# An antibody Fv against a Penicillium brevicompactum Apple domain-containing protein

Target sequence: MPSIYASVFLATALALSGAQASSECYQSVHNSTMGFFSGAAFSFSYEVQTAADCLNWCGSLEKCQAWLYVGTECDLYRTAPLSVAEIPGFTLGACV

Starting heavy-chain and light-chain variable domains: VH: EVQLQQSGAELVKAGASVKLSCPASGLSIKNSIIHWVKQRPEQGLEWIGRILVQYAYTKFDPKFQGKATITADTSSNTAYLQLSSLTSEDTAVYYCARVNENNALYWGQGTTLTVSS VL: DIQMTQSSSSFSVSLGDRVTITCKATEDIGNRLAWYQQKPGSAPRLLISGASTLQTGVPSRFSGSGSGKDYTLSITSLQTEDVATYYCQQYYSDPLTFGGGTKLEIK

In silico complex, binder last:
């Protein structure tokens, strides 16, 4: 198996005014990584063409903290995963 | 022509387990999303879960966690639903289904499961 | 969970009627809604996906409309073969959920 790749962090210029406790964790991308969540995804789609599209969809929704992408399925979660595992074909957007 | 060729009927004793088959023809199941749905007259249609076969990635309705297991075997081109610890509440018609291009369901013919005491 | 409600469990209809079946979701489902037809002893048949996209082989007298939480299946000029039970289903959020069904019966 190829080694697990830590995401390349794109340094985002975060707005510093009125720092919010809101998580930007959905921007932390982990290739070949599956997340295991305590609850169901609050939404999903099979029609998401790239992991970047999955990330952007999560980012458009205030309640989205994490996402999991596999094939063309994008699953959106309100919480961080409880645990992760290296699994080819999955891309995870979350703080781990 | 794509077909999901479920058997028509199964009779199983309460307390046992059963493994219902969904053989496919006219497509490779490896590239498919397969859903399972339960139907009883008074309970209507209930989604059990799905599998993205290529990735062995399953999702379930919480009501079926611990009751249902969904698997697939690409060498036999067949998806499976296993139901454990059968009771009379498991007596139903069980459908497998594949998705259309818009991700709605194309249904197999269904298997009627009867659980006897 | 998103619940799907079909307010009428049955309709008495006449051949040639225009029939409208409604389906209401508890949340906005972004037009990720399907309509199925089921006849006794048969599996459900997909009629419409994406709220309004007619599936290949389905007669053009069937149509779907709606958005947000409120969706409608229409049959213009009802035929004998349209006597069936009709279910809506959302595929926006897990678990996938179905309406309770609306049965069409000839008067």
């Amino acid at each position: 198996m190829p080694s697990i790749y830590a995401s390349v962090f794109l340094a985002t210029a975060l707005a510093l005014s009125g720092a919010q406790a809101s998580s930007e964790c959905y921007q932390s991308v982990h290739n070949s990584t599956m997340g295991f969540f305590s609850g169901a995804a609050f939404s999903f789609s099979y029609e998401v063409q790239t992991a970047a599209d999955c990330l952007n969809w999560c980012g458009s929704l205030e309640k989205c903290q994490a996402w999991l992408y596999v094939g063309t399925e994008c699953d959106l979660y309100r919480t961080a995963p409880l645990s992760v595992a290296e699994i080819p074909g999955f891309t995870l957007g979350a703080c781990v | 022509e794509v077909q999901l060729q479920q058997s028509g009927a199964e009779l199983v004793k309460a307390g046992a387990s059963v493994k219902l088959s969904c053989p496919a023809s006219g497509l490779s199941i490896k590239n498919s999303i397969i859903h399972w749905v339960k139907q009883r007259p008074e309970q209507g249609l209930e989604w059990i879960g799905r599998i993205l076969v290529q990735y062995a990635y399953t999702k379930f309705d919480p009501k079926f966690q611990g009751k249902a297991t969904i698997t697939a075997d690409t060498s036999s081109n067949t998806a499976y639903l296993q139901l454990s610890s059968l009771t009379s509440e498991d007596t139903a018609v069980y459908y497998c289904a594949r998705v259309n291009e818009n991700n709605a369901l194309y249904w197999g013919q269904g298997t009627t499961l009867t659980v006897s005491s | 969970d998103i619940q799907m409600t079909q307010s009428s469990s049955s309709f008495s209809v006449s051949l040639g009627d225009r029939v409208t079946i409604t389906c209401k979701a508890t949340e906005d489902i972004g037009n990720r809604l399907a309509w199925y037809q089921q006849k006794p002893g048969s599996a459900p048949r997909l009629l419409i996906s994406g709220a309004s996209t007619l599936q290949t082989g389905v007669p053009s007298r069937f149509s779907g409309s709606g958005s947000g939480k409120d969706y409608t299946l229409s049959i213009t000029s009802l035929q004998t073969e349209d006597v069936a039970t009709y279910y809506c289903q959302q595929y926006y959020s897990d678990p996938l959920t179905f309406g309770g069904g609306t049965k069409l019966e000839i008067k």

The site on this Apple domain-containing protein spans two neighboring stretches of surface, mostly strand. One runs from Ala40 to Glu47 and includes the aromatic Phe44 and Tyr46. The other sets hydrophobic Met34, Leu68, Val70 and Phe90 beside acidic Glu73 and Asp75.

All structures and binding changes here are computed from modelled interfaces, not measured. Numbering is sequential along each chain, and residues without a heavy-chain or light-chain label belong to the target. Each variant is built on and compared with the best design so far, and its replacements carry forward only where stated.

## The light-chain CDR3 and heavy-chain CDR2 contacts

The first variant changes light-chain aspartate 94 to alanine and leucine 96 to tyrosine; both original residues lie against Phe44. Basically, the pair pushes predicted binding sharply downward. No reliable complex emerges. Tyrosine may crowd Phe44 while alanine covers less of it, but the effects cannot be separated.

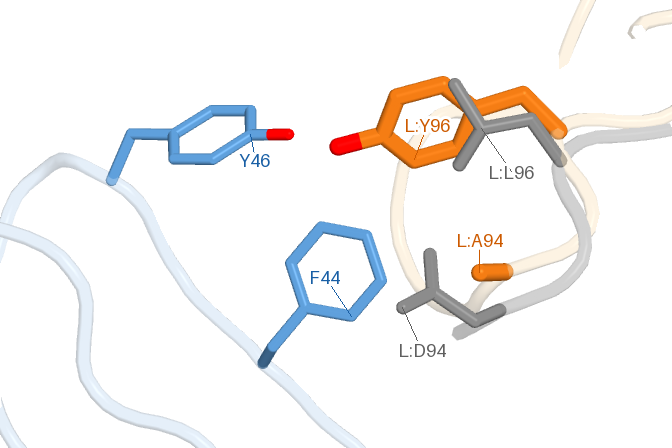
Light-chain aspartate 94 to alanine and leucine 96 to tyrosine near Phe44 and Tyr46, with old side chains gray, new ones orange and target residues blue. The close-ups each come from a single predicted structure, whose polar contacts are dashed; the text counts only contacts that most of the models share.

Heavy-chain arginine 50 to isoleucine comes with tyrosine 57 to arginine. The original arginine touches Phe44, hydrogen-bonds to Tyr46 and forms a salt bridge with Glu73; the tyrosine covers Met34, Leu68, Val70 and Phe90 and hydrogen-bonds to Asp75. Here's the takeaway: predicted binding deteriorates badly. The binder's position becomes uncertain, plausibly because one replacement removes a charge partner and the other puts charge on a hydrophobic patch.

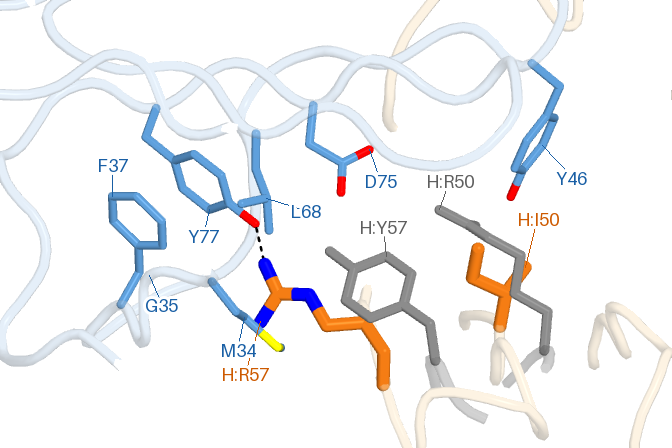
Heavy-chain arginine 50 to isoleucine and tyrosine 57 to arginine near Met34, Tyr46, Leu68 and Asp75.

Heavy-chain tyrosine 57 to arginine is next paired with light-chain tyrosine 92 to phenylalanine. The latter residue rests on Ser43, and its backbone hydrogen-bonds to Ser43 and Phe44. The computed call is strongly unfavorable, with no dependable placement. The shared arginine is a suspect, since nearby acids may not compensate for lost ring contact.

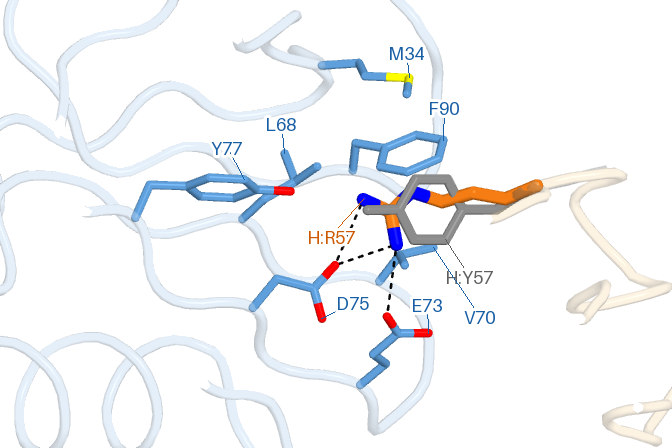
Heavy-chain tyrosine 57 to arginine among Met34, Val70, Glu73, Asp75 and Phe90.

Heavy-chain tyrosine 55, which covers Val70, Gly71 and Phe90, becomes histidine, and light-chain serine 93, hydrogen-bonded to the Phe42 backbone, also becomes histidine. Together they push expected binding far downward, and the model cannot settle on a complex. A smaller, more polar ring may suit the hydrophobic patch poorly, though either replacement could be responsible.

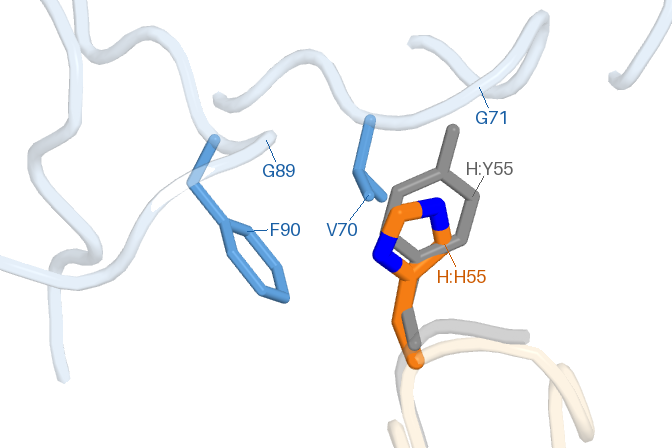
Heavy-chain tyrosine 55 to histidine beside Val70, Gly71, Gly89 and Phe90.

Light-chain tyrosine 91 to phenylalanine and serine 93 to proline alter a glancing contact with Phe44 and the hydrogen bond to Phe42. Predicted binding holds steady, and the starting design stays. The new ring meets Phe44 and Tyr46, and the proline leans on Phe42. Heavy-chain Lys59 gains a salt bridge to Glu73, but heavy-chain Arg50 stops nestling against Phe44 and Tyr46, and heavy-chain Tyr57 leaves Leu68. Gains and losses appear to cancel.

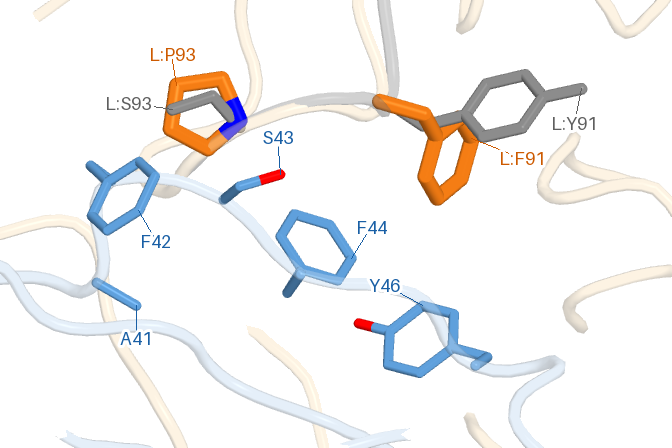
Light-chain tyrosine 91 to phenylalanine and serine 93 to proline near Phe42, Phe44 and Tyr46.

## Around Tyr46 and the acidic patch

Heavy-chain isoleucine 33 to glutamate and leucine 52 to isoleucine change residues touching Tyr46 and Glu73, respectively. The prediction is very unfavorable, and no trustworthy arrangement results. Glutamate brings negative charge to an aromatic contact on an already acidic surface, a likely cost, although isoleucine's different branching may also matter.

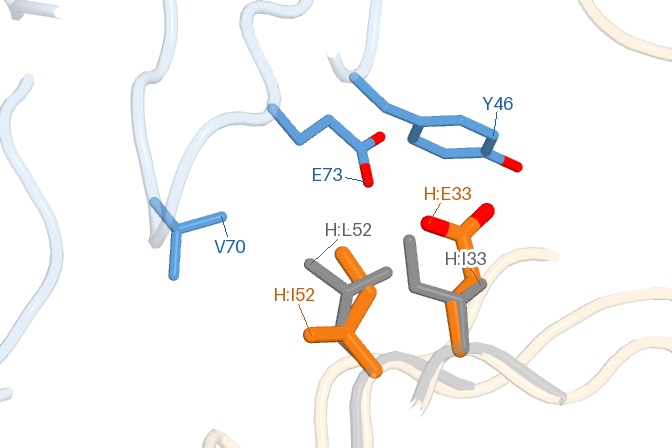
Heavy-chain isoleucine 33 to glutamate and leucine 52 to isoleucine, overlaid on the earlier pose near Tyr46, Val70 and Glu73.

Heavy-chain arginine 50 to lysine and tyrosine 55 to glutamate alter the Glu73 salt bridge and the cover over Val70 and Phe90. Basically, modelled binding drops steeply. The complex is too uncertain to read. Lysine keeps the charge but lacks arginine's flat, hydrogen-bonding tip, and glutamate seems a poor partner for hydrophobic residues.

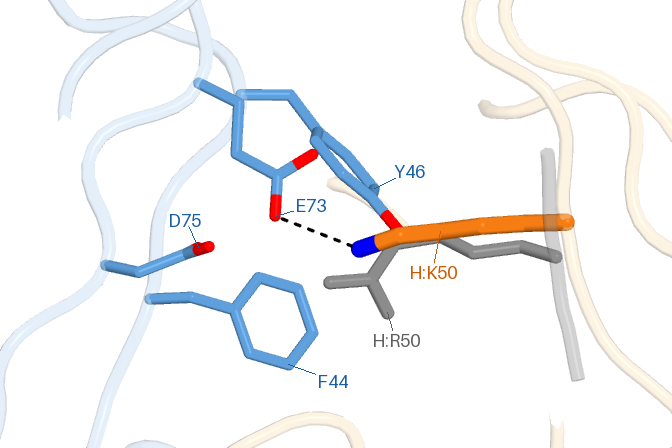
Heavy-chain arginine 50 to lysine near Phe44, Tyr46, Glu73 and Asp75.

Heavy-chain lysine 59, which pairs with Asp75 and hydrogen-bonds to Tyr77, becomes tyrosine, alongside light-chain tyrosine 91 to phenylalanine at the edge of Phe44. The takeaway is that predicted binding deteriorates severely, leaving no credible placement. The phenylalanine was tolerated with light-chain Pro93, so suspicion falls on losing the positive charge.

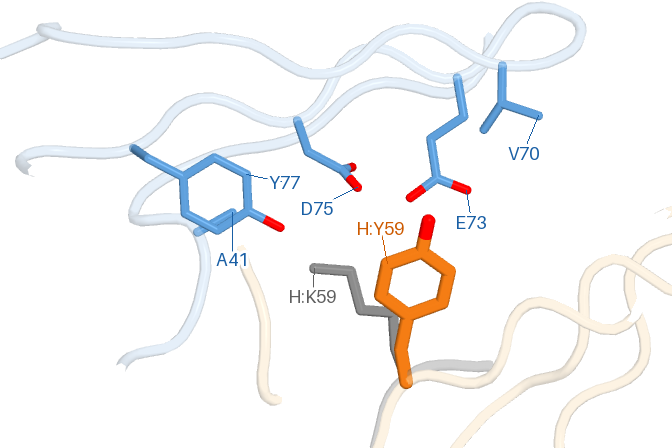
Heavy-chain lysine 59 to tyrosine, overlaid on the earlier pose near Glu73, Asp75 and Tyr77.

Heavy-chain histidine 35 to tyrosine and light-chain serine 93 to alanine change residues that hydrogen-bond to Tyr46 and the Phe42 backbone, respectively. The computed call is strongly favorable, and this becomes the best design so far. The tyrosine keeps the hydrogen bond and also presses against Tyr46, while the alanine only skims Ala41 through Phe44. Heavy-chain Val99 reaches Tyr46, heavy-chain Leu52 meets Val70, and heavy-chain Lys59 adds a salt bridge to Glu73, while heavy-chain Arg50 releases Phe44 and Tyr46. Snugger enclosure of Tyr46 is a plausible cause, though neither replacement is isolated.

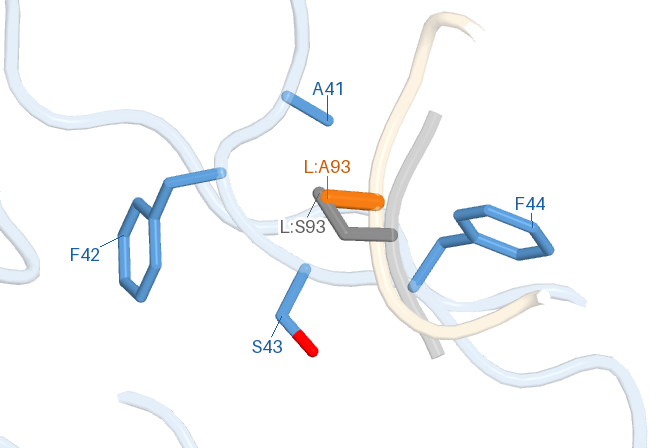
Light-chain serine 93 to alanine beside Ala41, Phe42, Ser43 and Phe44.

Heavy-chain tyrosine 35 to histidine reverts the residue against Tyr46, while light-chain arginine 32 to lysine changes one now bonded to the Phe44 backbone. This pushes predicted binding far downward. The lysine forms a salt bridge with Glu47 instead, and the histidine keeps only its hydrogen bond. The recent heavy-chain gains at Tyr46, Val70 and Glu73 vanish, and heavy-chain Arg50 resumes its old contacts. That reversal suggests the tyrosine organizes this region, although the lysine may share the cost.

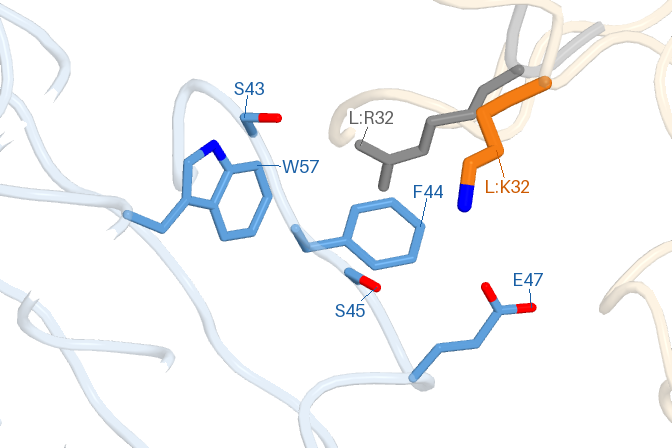
Light-chain arginine 32 to lysine near Phe44, Ser45 and Glu47.

## The rim, from Phe90 to Glu47

Heavy-chain tyrosine 55 to asparagine, over Val70 and Phe90, accompanies light-chain tyrosine 92 to phenylalanine, at Ser43. Here expected binding deteriorates greatly, and no convincing complex forms. Small, polar asparagine probably cannot cover the patch, but the phenylalanine confounds that reading.

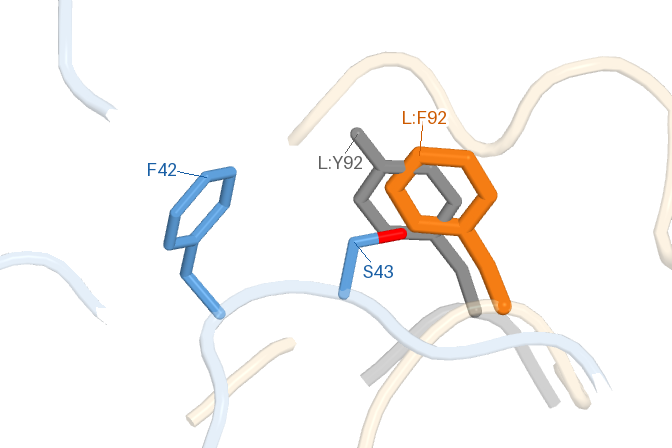
Light-chain tyrosine 92 to phenylalanine, overlaid on the earlier pose beside Phe42 and Ser43.

Heavy-chain glutamate 101 to glycine changes a residue that grazes Glu47, and light-chain glycine 30 to tyrosine changes one with no lasting target contact. The prediction is favorable, and both carry forward. The glycine only brushes Tyr46 and Glu47, and the tyrosine finds no stable partner. However, heavy-chain Asn102 now touches and hydrogen-bonds to Glu47, and heavy-chain Arg50 regains its bond to Tyr46. Removing a negative charge may let the heavy-chain CDR3 settle closer.

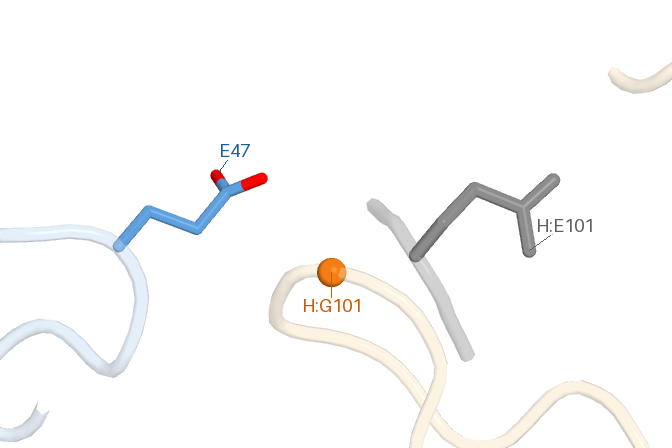
Heavy-chain glutamate 101 to glycine near Glu47.

Heavy-chain tyrosine 55, now also touching Gly89, becomes leucine, again with light-chain tyrosine 92 to phenylalanine at Ser43. Basically, computed binding plunges, and the placement is unreliable. Hydrophobicity alone may not substitute for a broad ring over Val70 and Phe90, though the light-chain replacement again clouds the cause.

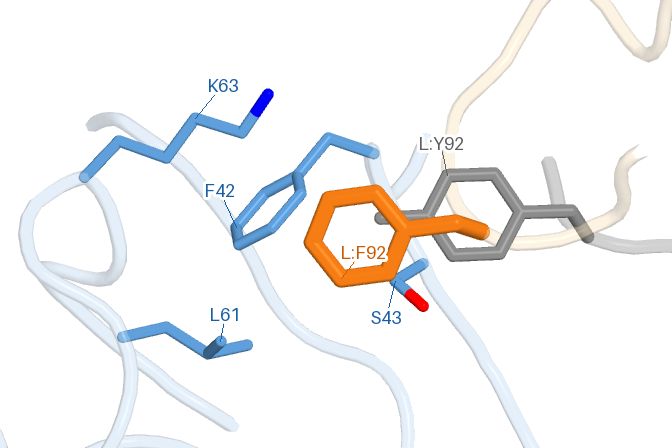
Light-chain tyrosine 92 to phenylalanine near Phe42, Ser43, Leu61 and Lys63.

Heavy-chain glycine 101 to glutamate, at the fringe of Tyr46 and Glu47, comes with light-chain aspartate 94 to leucine, against Phe44. The takeaway is that predicted binding deteriorates. Leucine keeps the Phe44 contact, but the glutamate sits close to the like-charged Glu47. Heavy-chain Tyr57 and Lys59 both lose Glu73, the latter gaining a bond to Tyr77. Repulsion fits both results at heavy-chain position 101, without clearing the leucine.

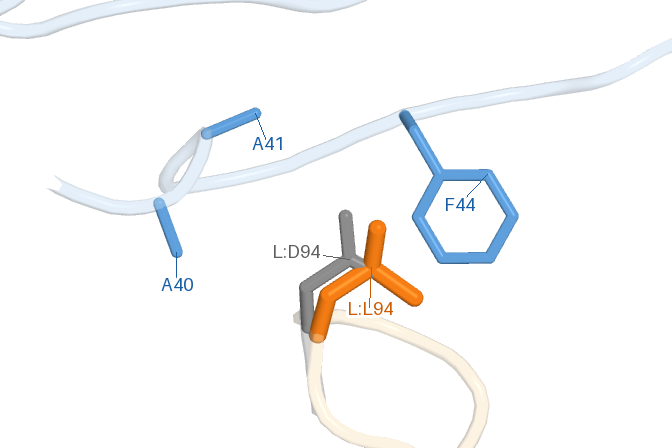
Light-chain aspartate 94 to leucine near Ala40, Ala41 and Phe44.

## The Phe44 pocket and adjoining strand

Light-chain tyrosine 91 to serine and leucine 96 to phenylalanine change residues that respectively graze and press on Phe44. The modelled call is strongly unfavorable. Both contacts persist, but light-chain Tyr92 loses its backbone bond to Ser43, heavy-chain Leu52 shifts from Val70 to Glu73, and heavy-chain Tyr57 leaves Glu73. The added ring may wedge the partners out of register.

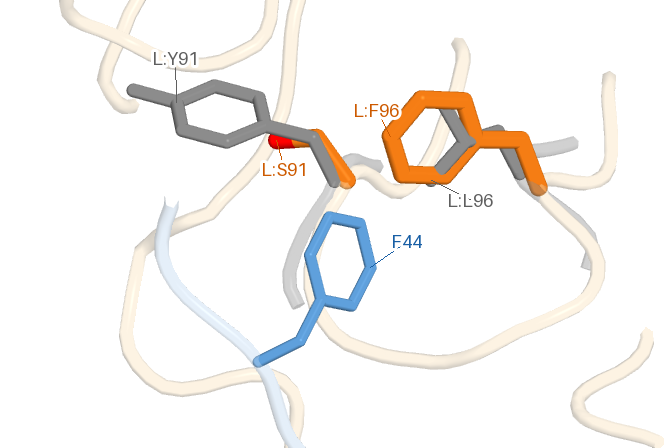
Light-chain tyrosine 91 to serine and leucine 96 to phenylalanine around Phe44.

Heavy-chain leucine 52 to proline, at Val70, is combined with light-chain leucine 96 to tyrosine, at Phe44. The pair drives predicted binding steeply downward, with no clear docking. Proline could distort the heavy-chain CDR2, and a ring at light-chain position 96 again accompanies a large loss.

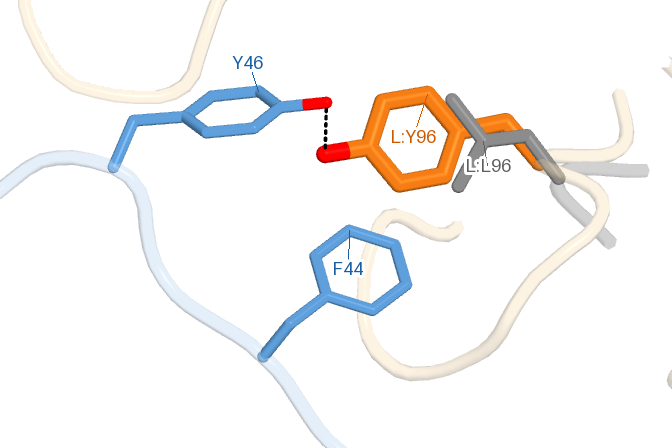
Light-chain leucine 96 to tyrosine near Phe44 and Tyr46.

Light-chain arginine 32 to lysine and tyrosine 92 to phenylalanine alter residues that hydrogen-bond along Ser43 and Phe44. Expected binding deteriorates. The lysine holds no lasting contact, and the phenylalanine still touches Ser43 but loses the backbone bonds. Heavy-chain Asn102 also slips from Tyr46. Those backbone bonds do not use the tyrosine hydroxyl, so a shift of the loop is the likelier explanation.

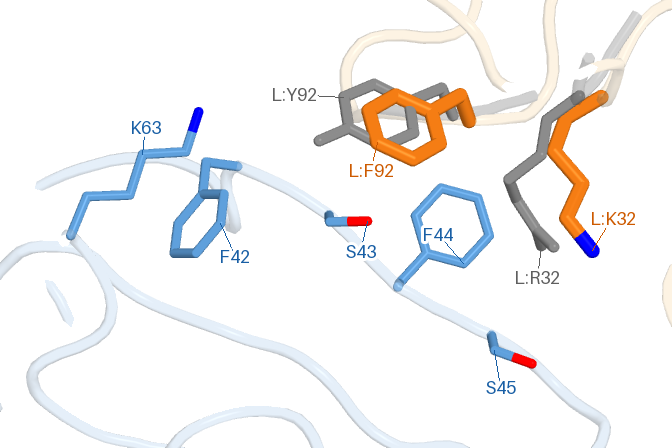
Light-chain arginine 32 to lysine and tyrosine 92 to phenylalanine near Ser43, Phe44 and Ser45.

Light-chain tyrosine 91 to asparagine and leucine 96 to valine revisit the light and close contacts with Phe44. The computed call is favorable, and both are kept. Asparagine still grazes Phe44 and valine still rests against it. Light-chain Asp94 approaches the like-charged Asp75, and heavy-chain Asn102 loses some contact with Tyr46. These contacts do not explain the gain, though smaller side chains may give Phe44 more room.

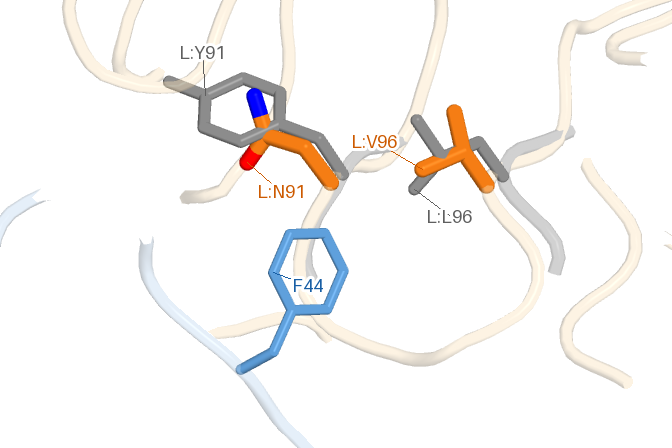
Light-chain tyrosine 91 to asparagine and leucine 96 to valine around Phe44.

## The assembled interface

That variant is the best overall, with a confidently modelled interface and predicted binding far better than the start. It carries heavy-chain Tyr35 and Gly101 and light-chain Tyr30, Asn91, Ala93 and Val96.

Final sequences: VH: EVQLQQSGAELVKAGASVKLSCPASGLSIKNSIIYWVKQRPEQGLEWIGRILVQYAYTKFDPKFQGKATITADTSSNTAYLQLSSLTSEDTAVYYCARVNGNNALYWGQGTTLTVSS VL: DIQMTQSSSSFSVSLGDRVTITCKATEDIYNRLAWYQQKPGSAPRLLISGASTLQTGVPSRFSGSGSGKDYTLSITSLQTEDVATYYCQQNYADPVTFGGGTKLEIK

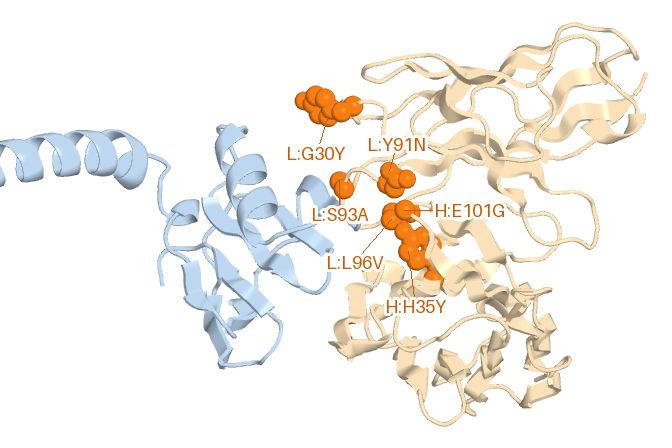
The final complex, with the target pale blue, the binder pale orange and side chains that differ from the start as orange spheres.

Because replacements come in pairs, individual preferences remain inferences. The predictions favor enclosing Tyr46 with heavy-chain Tyr35, Ile33 and Val99, and meeting Phe44 with a compact aliphatic residue at light-chain position 96. They favor keeping heavy-chain Tyr55 and Tyr57 over Val70 and Phe90, and positive heavy-chain Arg50 and Lys59 opposite Glu73 and Asp75. Light-chain Arg32 and the backbone of light-chain Tyr92 hold the Ser43–Phe44 strand, while heavy-chain Asn102 bonds to Glu47, with a small, uncharged neighbor at position 101.

The predictions argue against rings at light-chain position 96, acids at heavy-chain positions 33 and 101, and replacing the heavy-chain CDR2 tyrosines. Even conservative swaps deserve caution: every variant that trades an interface arginine for lysine, or light-chain Tyr92 for phenylalanine, is predicted to bind less well.